# Point mutations in an antibody Fv directed at a DUF551 domain-containing protein

The target, a DUF551 domain-containing protein, has the sequence: MNVLEKILEEVDKKADYYESDEQGREHIRMVDMVEVEDILRSHMDEVENDGWIPVEERLPEEDDGKKYIVTDEHGLVCSEMEYGQPVDGNREVCFHKWDDEYWSCYRPKAIAWQPLPKSYKPKKDISAAGTEHVMSRFMKVEVKQ

The starting Fv has the sequence: VH: QVQLLESGAVLARPGTSVKISCKASGFTFTNYILHWVKQRPGQGLEWIGGNAPKNGKVMYDPKFQGRVTITADTSTSTVFMELSSLRSEDTAVYYCARSDDDGLGYWGQGTLVTVSS VL: DIQMTQSPSSLSASVGDRVTITCKASQDIDDRLSWYQQKPEKAPKSLIYYATNLEDGVPSRFSGSGSGTDYTLTISSLQPEDFATYYCLQKRGKLATFGGGTKVEIK

Modelled complex:
Amino acid sequence: MNVLEKILEEVDKKADYYESDEQGREHIRMVDMVEVEDILRSHMDEVENDGWIPVEERLPEEDDGKKYIVTDEHGLVCSEMEYGQPVDGNREVCFHKWDDEYWSCYRPKAIAWQPLPKSYKPKKDISAAGTEHVMSRFMKVEVKQ
Amino acid sequence: QVQLLESGAVLARPGTSVKISCKASGFTFTNYILHWVKQRPGQGLEWIGGNAPKNGKVMYDPKFQGRVTITADTSTSTVFMELSSLRSEDTAVYYCARSDDDGLGYWGQGTLVTVSS
Amino acid sequence: DIQMTQSPSSLSASVGDRVTITCKASQDIDDRLSWYQQKPEKAPKSLIYYATNLEDGVPSRFSGSGSGTDYTLTISSLQPEDFATYYCLQKRGKLATFGGGTKVEIK
Repeated sequence: MNVLEKILEEVDKKADYYESDEQGREHIRMVDMVEVEDILRSHMDEVENDGWIPVEERLPEEDDGKKYIVTDEHGLVCSEMEYGQPVDGNREVCFHKWDDEYWSCYRPKAIAWQPLPKSYKPKKDISAAGTEHVMSRFMKVEVKQ
Repeated sequence: QVQLLESGAVLARPGTSVKISCKASGFTFTNYILHWVKQRPGQGLEWIGGNAPKNGKVMYDPKFQGRVTITADTSTSTVFMELSSLRSEDTAVYYCARSDDDGLGYWGQGTLVTVSS
Repeated sequence: DIQMTQSPSSLSASVGDRVTITCKASQDIDDRLSWYQQKPEKAPKSLIYYATNLEDGVPSRFSGSGSGTDYTLTISSLQPEDFATYYCLQKRGKLATFGGGTKVEIK
């Protein structure tokens, strides 16, 4: 879950349903802007760190089949790293990546890591049904009757 | 215990092929590169090539390229070396070895291949 | 290709002698060098990995040193069981290369 999803979840937990009149309209959700500001401020460090996890804080599971991005001790960002025992027989559990040029595993000294970001998903083709649905809701709201 | 158990000695004729095996036990097969090393009688050690079973990558010394094939079967934890178009200079002991910290930490006992008419 | 020159090709020594064997690479191998001992009719045995690290169970009289292109195996006080042939191996790049070997014999 990225930081924006966490913020949205926290804001959603603070939102309450309010009625606009005594006839019980329930479609207005309200949240105190002070609470929103508090939530945003509480995540500022995470945003500034761009989702990085220091290795001294925690490490991923060994040999979990997942790929990671690491920052090494020199500030270089290394992508598509695995965590576990390298496949070249190096005895140290570490972040590593197979290197065809050296026929061995590249093993930077990582200081921070994060999951590999999800791939970009092209914008969906909005089907005629989907477009009609959006327009139907929009026109319904605009028509005062 | 780490063990590399090689197949038995082979007597072969010139021009034929030989395939020898090395069965690994005592370690996670896919965490290591398996290598083959040649030693002619009274001579030094000569690296032939290696196979990285997890990613399927294989590498050969150019001196053997074209005549040697190194394969691995992860289901049986076995690495193989096939040498074709055998010549008298192929008479040697062939060792399998496991990579370990940029070296060869564990070795099989060797397979003698004798090529004679 | 990285070439390995191992010296000497043979030497004669007595029990208790200090023995020094060298390997020189044709280019920097970044400490990716290992040492092996082989006795007649036996498989090689790993002694030292990553230039200086002693394998478990190897006596402390063995040590490795060097960097860059020049590496040395030292036996501080030769014992009867140390008469053998010694090899270095480099594995910096795609290809691995053994040194030519050093036969250590009884004087």

The site consists mostly of loops, together with strands that present Trp98 and Trp103. At the start, VH Ile33 and CDR-H2 lie against these tryptophans, while CDR-H3, VL Tyr49 and VL Glu55 gather around target Arg91. Antibody residues are marked VH or VL, and all others belong to the target. Numbering is sequential along each chain.

All structures and binding outcomes described here are computed predictions, and none comes from an assay. Each design is compared with its parent, the best sequence up to that point.

## 1. VL Lys94Phe

In CDR-L3, VL Lys94 rests against target Glu101 and Trp103. With VL Lys94Phe, predicted binding weakens. The complex cannot be modelled with confidence, so the new contacts are unknown. A flexible, positive side chain may suit this acidic neighbourhood better than a rigid, neutral ring. The parent is retained.

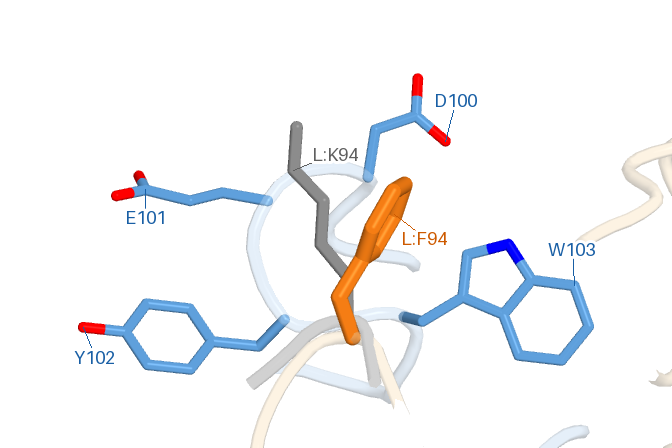
VL Lys94Phe beside target Asp100, Glu101, Tyr102 and Trp103, with the old side chain gray, the new one orange and target residues blue. Each close-up shows one of several predicted models, with close polar atoms joined by dashes; the text counts only contacts that most of the models share.

## 2. VL Lys91Arg

VL Lys91, also in CDR-L3, only grazes Tyr102 and Trp103. When binding is computed for VL Lys91Arg, the result is parity with the parent. The arginine brushes Trp103, and neighbouring VL Arg92 settles against Tyr102. Exchanging one lightly engaged cation for another probably changes too little to matter, and the lysine stays.

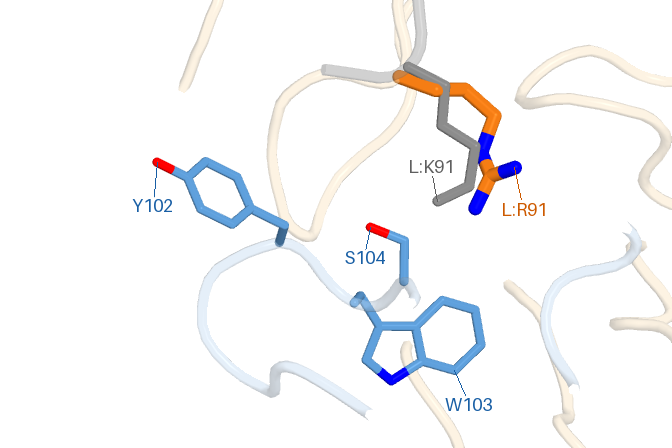
VL Lys91Arg with target Tyr102, Trp103 and Ser104.

## 3. VH Asn55Tyr

VH Asn55, in CDR-H2, lies against Trp98. On its mutation to tyrosine, predicted binding goes up sharply. The tyrosine keeps the Trp98 contact, extends over Val87 and Glu82, and hydrogen-bonds to Glu82. Alongside it, VH Lys54 gains a salt bridge to the same glutamate, although hydrogen bonds from VH Asn31 to Gly89 and from VH Ser99 to Asp88 disappear.

The likely advantage is that tyrosine matches a mixed surface, covering nonpolar side chains with its ring while offering a hydroxyl to a carboxylate. This design becomes the parent.

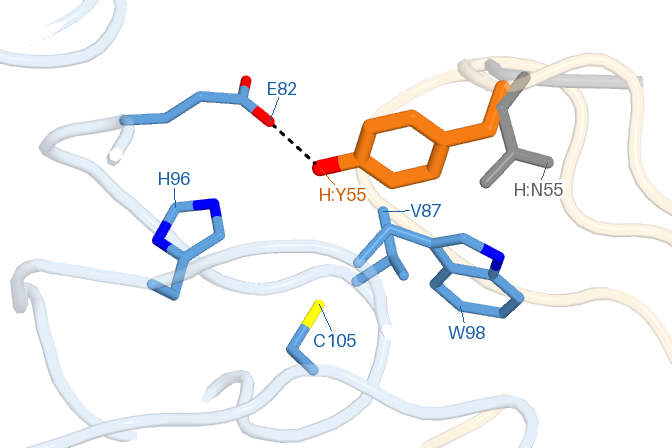
VH Asn55Tyr with target Glu82, Val87, His96 and Trp98.

## 4. VH Tyr55Phe

This mutation removes the hydroxyl from VH Tyr55, which contacts Glu82, Val87 and Trp98. The Fv with VH Tyr55Phe is a weaker predicted binder than the parent. Its ring still meets Val87 and Trp98, but no longer touches or hydrogen-bonds to Glu82. A salt bridge between VH Asp102 and Arg107 is also lost. Since the side chains differ only by the hydroxyl, its bond to Glu82 probably supplies part of the benefit of tyrosine, which is kept.

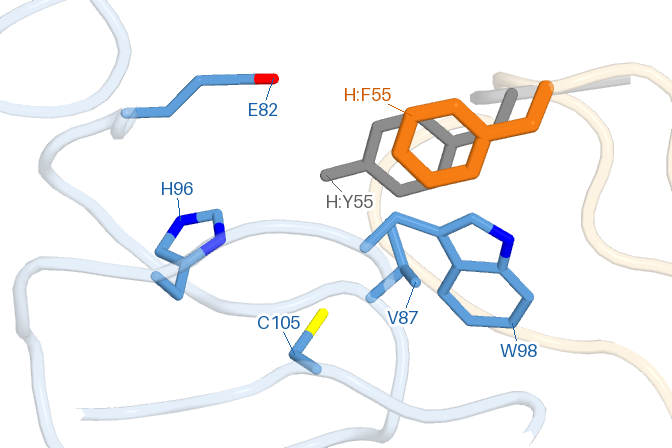
VH Tyr55Phe with target Glu82, Val87, His96 and Trp98.

## 5. VL Lys94Arg

In the current parent, VL Lys94 lies along Glu101, Tyr102 and Trp103. With VL Lys94Arg, modelled binding holds steady. Arginine touches the same residues. Together with the phenylalanine result, this suggests that the position suits a long, positive side chain of either kind. The mutation is not carried forward.

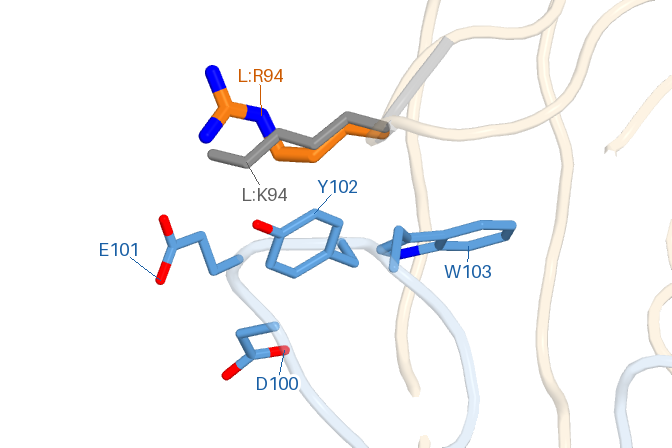
VL Lys94Arg with target Asp100, Glu101, Tyr102 and Trp103.

## 6. VH Val58Leu

VH Val58, in CDR-H2, makes only glancing contact with Trp103. For the VH Val58Leu variant, the binding prediction is on a par with the parent. Leucine is just as marginal a contact, so its extra carbon presumably covers little more of the target. Valine remains.

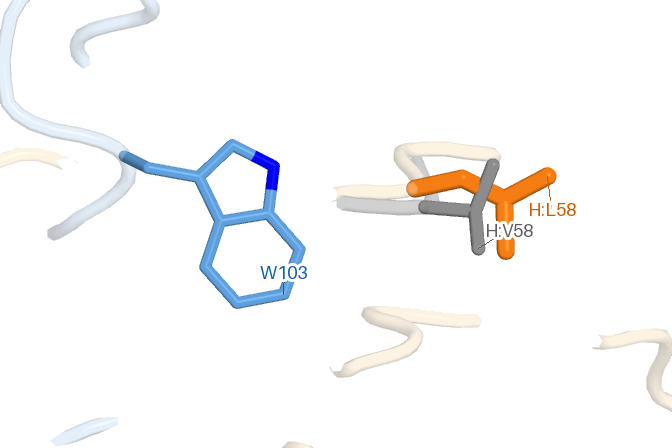
VH Val58Leu with target Trp103.

## 7. VH Asp100Glu

VH Asp100, in CDR-H3, forms a salt bridge with Arg91. When it is lengthened to glutamate, predicted binding stays put. Glutamate preserves the bridge and packs against the arginine, while the VH Ile33 contact with Trp98 and the VH Asp102 bridge to Arg107 drop out. These gains and losses may offset each other, and the parent stands.

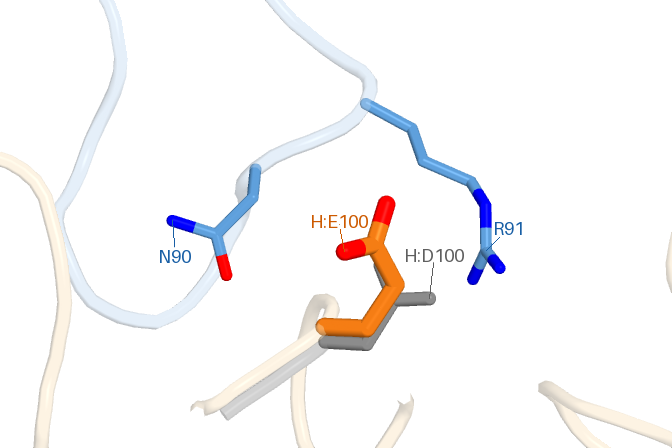
VH Asp100Glu with target Asn90 and Arg91.

## 8. VH Tyr32Glu

VH Tyr32, in CDR-H1, hydrogen-bonds to Gln85 and leans on Asn90. The design carrying VH Tyr32Glu is expected to bind more weakly than the parent. Glutamate trades those contacts for a salt bridge with Arg91. Hydrogen bonds from VH Ser99 and VL Lys91 to the target backbone are lost, as is the VH Asp102 bridge to Arg107. Arg91 already has acidic partners, so another is probably poor compensation. The tyrosine is retained.

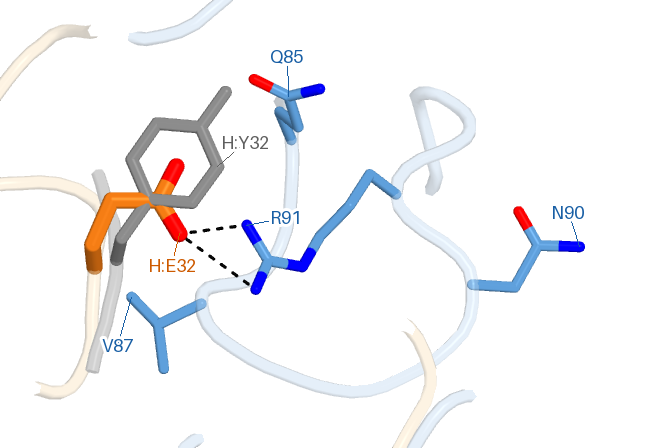
VH Tyr32Glu with target Gln85, Val87, Asn90 and Arg91.

## 9. VH Asp100Lys

This mutation reverses the charge of VH Asp100, a salt-bridge partner of Arg91. With VH Asp100Lys, predicted binding improves. The local contacts do not explain this, because the bridge gives way to a positive charge near the arginine. Elsewhere, VH Asn31 and VH Tyr32 gain packing against Gln85, and VH Tyr32 exchanges its Asn90 contact for Gly89.

One interpretation is that the consecutive aspartates at VH 100 to 102 concentrate too much negative charge near target Asp88, and that removing one lets the loops settle better. This design becomes the parent.

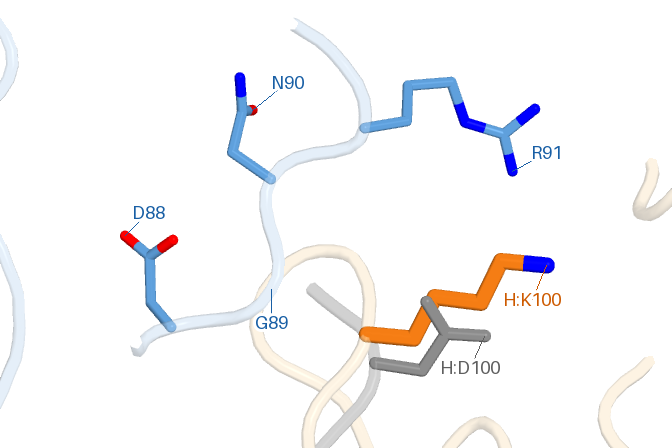
VH Asp100Lys with target Asp88, Gly89, Asn90 and Arg91.

## 10. VL Gly93Tyr

VL Gly93, in CDR-L3, scarcely reaches Tyr102. Binding is computed for VL Gly93Tyr, and it comes out about level with the parent. The new ring packs against Tyr102, but VL Lys94 loses its own contact with that residue. VL Asp56 gains a salt bridge to Arg91, while VL Tyr50 loses a hydrogen bond to Asn90. The mutation seems mainly to redistribute contacts and is not adopted.

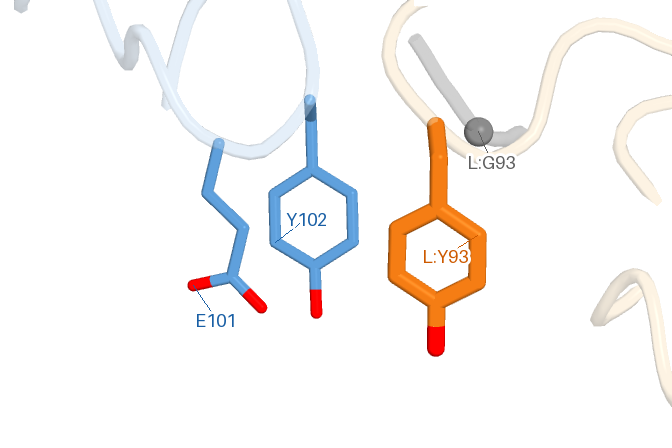
VL Gly93Tyr with target Glu101 and Tyr102.

## 11. VH Met59Tyr

VH Met59, in CDR-H2, sits against Trp103. With tyrosine in its place, predicted binding goes down steeply. The ring still touches Trp103, but VH Ala52 no longer does, and the contacts of VH Asp102 with Arg107 and VL Lys94 with Tyr102 are lost. A new salt bridge from VL Lys94 to target Asp100 does not make up the difference. Flexible methionine probably conforms to the tryptophan in a way that a broad, rigid ring cannot, and it is kept.

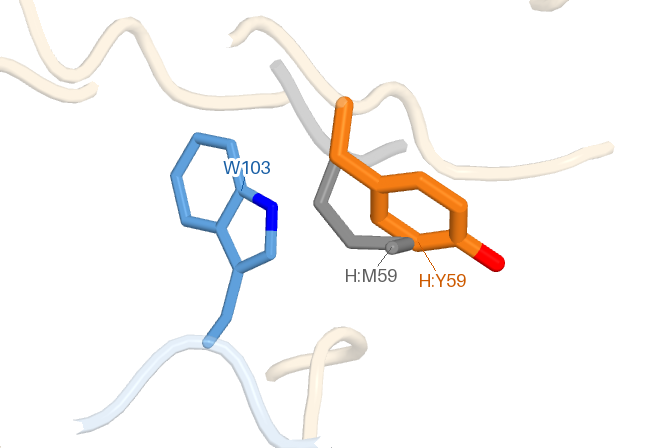
VH Met59Tyr with target Trp103.

## 12. VH Ala52Leu

VH Ala52, in CDR-H2, contacts both Trp98 and Trp103. The Fv with VH Ala52Leu is a far weaker predicted binder than the parent. Leucine meets Val87 and Trp98 but not Trp103. CDR-H1 also loosens: VH Ile33 loses its backbone hydrogen bond with Val87, VH Tyr32 its hydrogen bond to Gln85, and VH Asn31 its packing against Gln85. The larger side chain likely acts as a wedge where there is room only for a small one. Alanine stays.

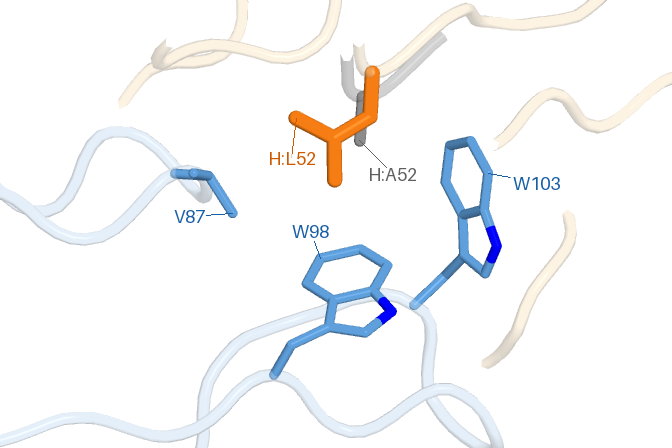
VH Ala52Leu with target Val87, Trp98 and Trp103.

## 13. VH Thr30Ala

VH Thr30, in CDR-H1, lies at the very edge of contact with Val87. With VH Thr30Ala, computed binding is essentially unchanged. Alanine is equally peripheral, which suggests that the threonine side chain contributes little to the interface. The parent is retained.

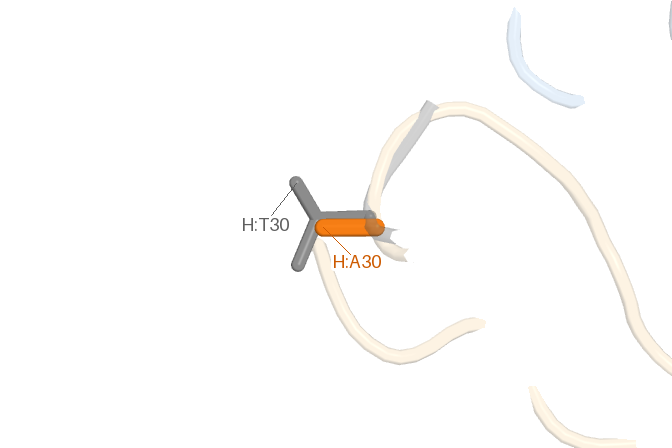
VH Thr30Ala, with no target residue near enough to be drawn.

## 14. VH Val58Asn

Here a polar amide replaces VH Val58, which only skims Trp103. The binding prediction for VH Val58Asn shows parity with the parent. A hydrogen bond forms from this residue's backbone to Trp103, while VH Ala52 loses its contact with that tryptophan. Valine, leucine and asparagine all fare similarly, so the side chain appears to matter little. The mutation is set aside.

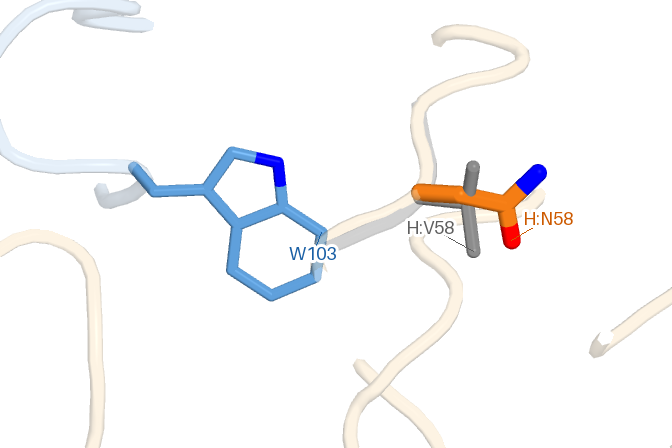
VH Val58Asn with target Trp103.

## 15. VH Lys100Gln

VH Lys100 holds its positive charge close to Arg91. On mutation to neutral glutamine, predicted binding stays about where it is. Glutamine makes only faint contact with Asp88, Gly89 and Arg91. Because glutamine matches lysine and glutamate matches aspartate, the earlier gain probably comes from removing a negative charge rather than adding a positive one. Lysine is kept.

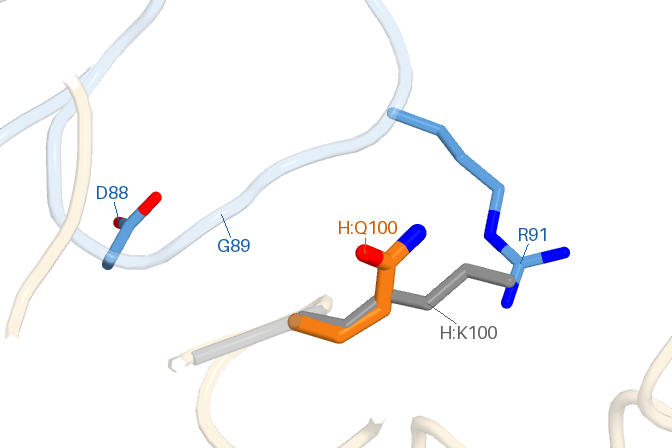
VH Lys100Gln with target Asp88, Gly89 and Arg91.

## The final design and the preferences of the site

The best design overall carries VH Asn55Tyr and VH Asp100Lys. It is predicted to bind far better than the starting Fv, and its interface is modelled with confidence.

Its sequence is: VH: QVQLLESGAVLARPGTSVKISCKASGFTFTNYILHWVKQRPGQGLEWIGGNAPKYGKVMYDPKFQGRVTITADTSTSTVFMELSSLRSEDTAVYYCARSKDDGLGYWGQGTLVTVSS VL: DIQMTQSPSSLSASVGDRVTITCKASQDIDDRLSWYQQKPEKAPKSLIYYATNLEDGVPSRFSGSGSGTDYTLTISSLQPEDFATYYCLQKRGKLATFGGGTKVEIK

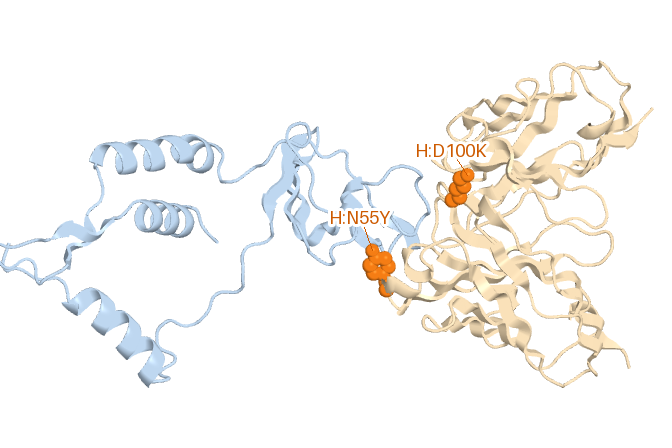
The final complex, with the target pale blue, the Fv pale orange and the side chains from VH Asn55Tyr and VH Asp100Lys as orange spheres.

The predictions favor a close fit over Val87, Trp98 and Trp103. This means a tyrosine at VH 55, whose hydroxyl can also reach Glu82, a small residue at VH 52, and a flexible hydrophobic one at VH 59. Added bulk at the latter two positions gives the largest predicted losses. VH Ile33 shares this surface, and VH Lys54 and VH Lys57 pair with target Glu82 and Asp100, although none of these antibody residues is tested by mutation.

Along the target loop from Gln85 to Arg91, the predictions favor tyrosine at VH 32 and a non-acidic residue, lysine or glutamine, at VH 100. Arg91 is already engaged by VH Asp101, VL Tyr49 and VL Glu55, and further acids at VH 32 or VH 100 are disfavored even though they form salt bridges.

Near target Glu101, the predictions favor lysine or arginine at VL 94 over phenylalanine. The peripheral positions VH 30, VH 58, VL 91 and VL 93 tolerate the substitutions tried but offer no predicted gain.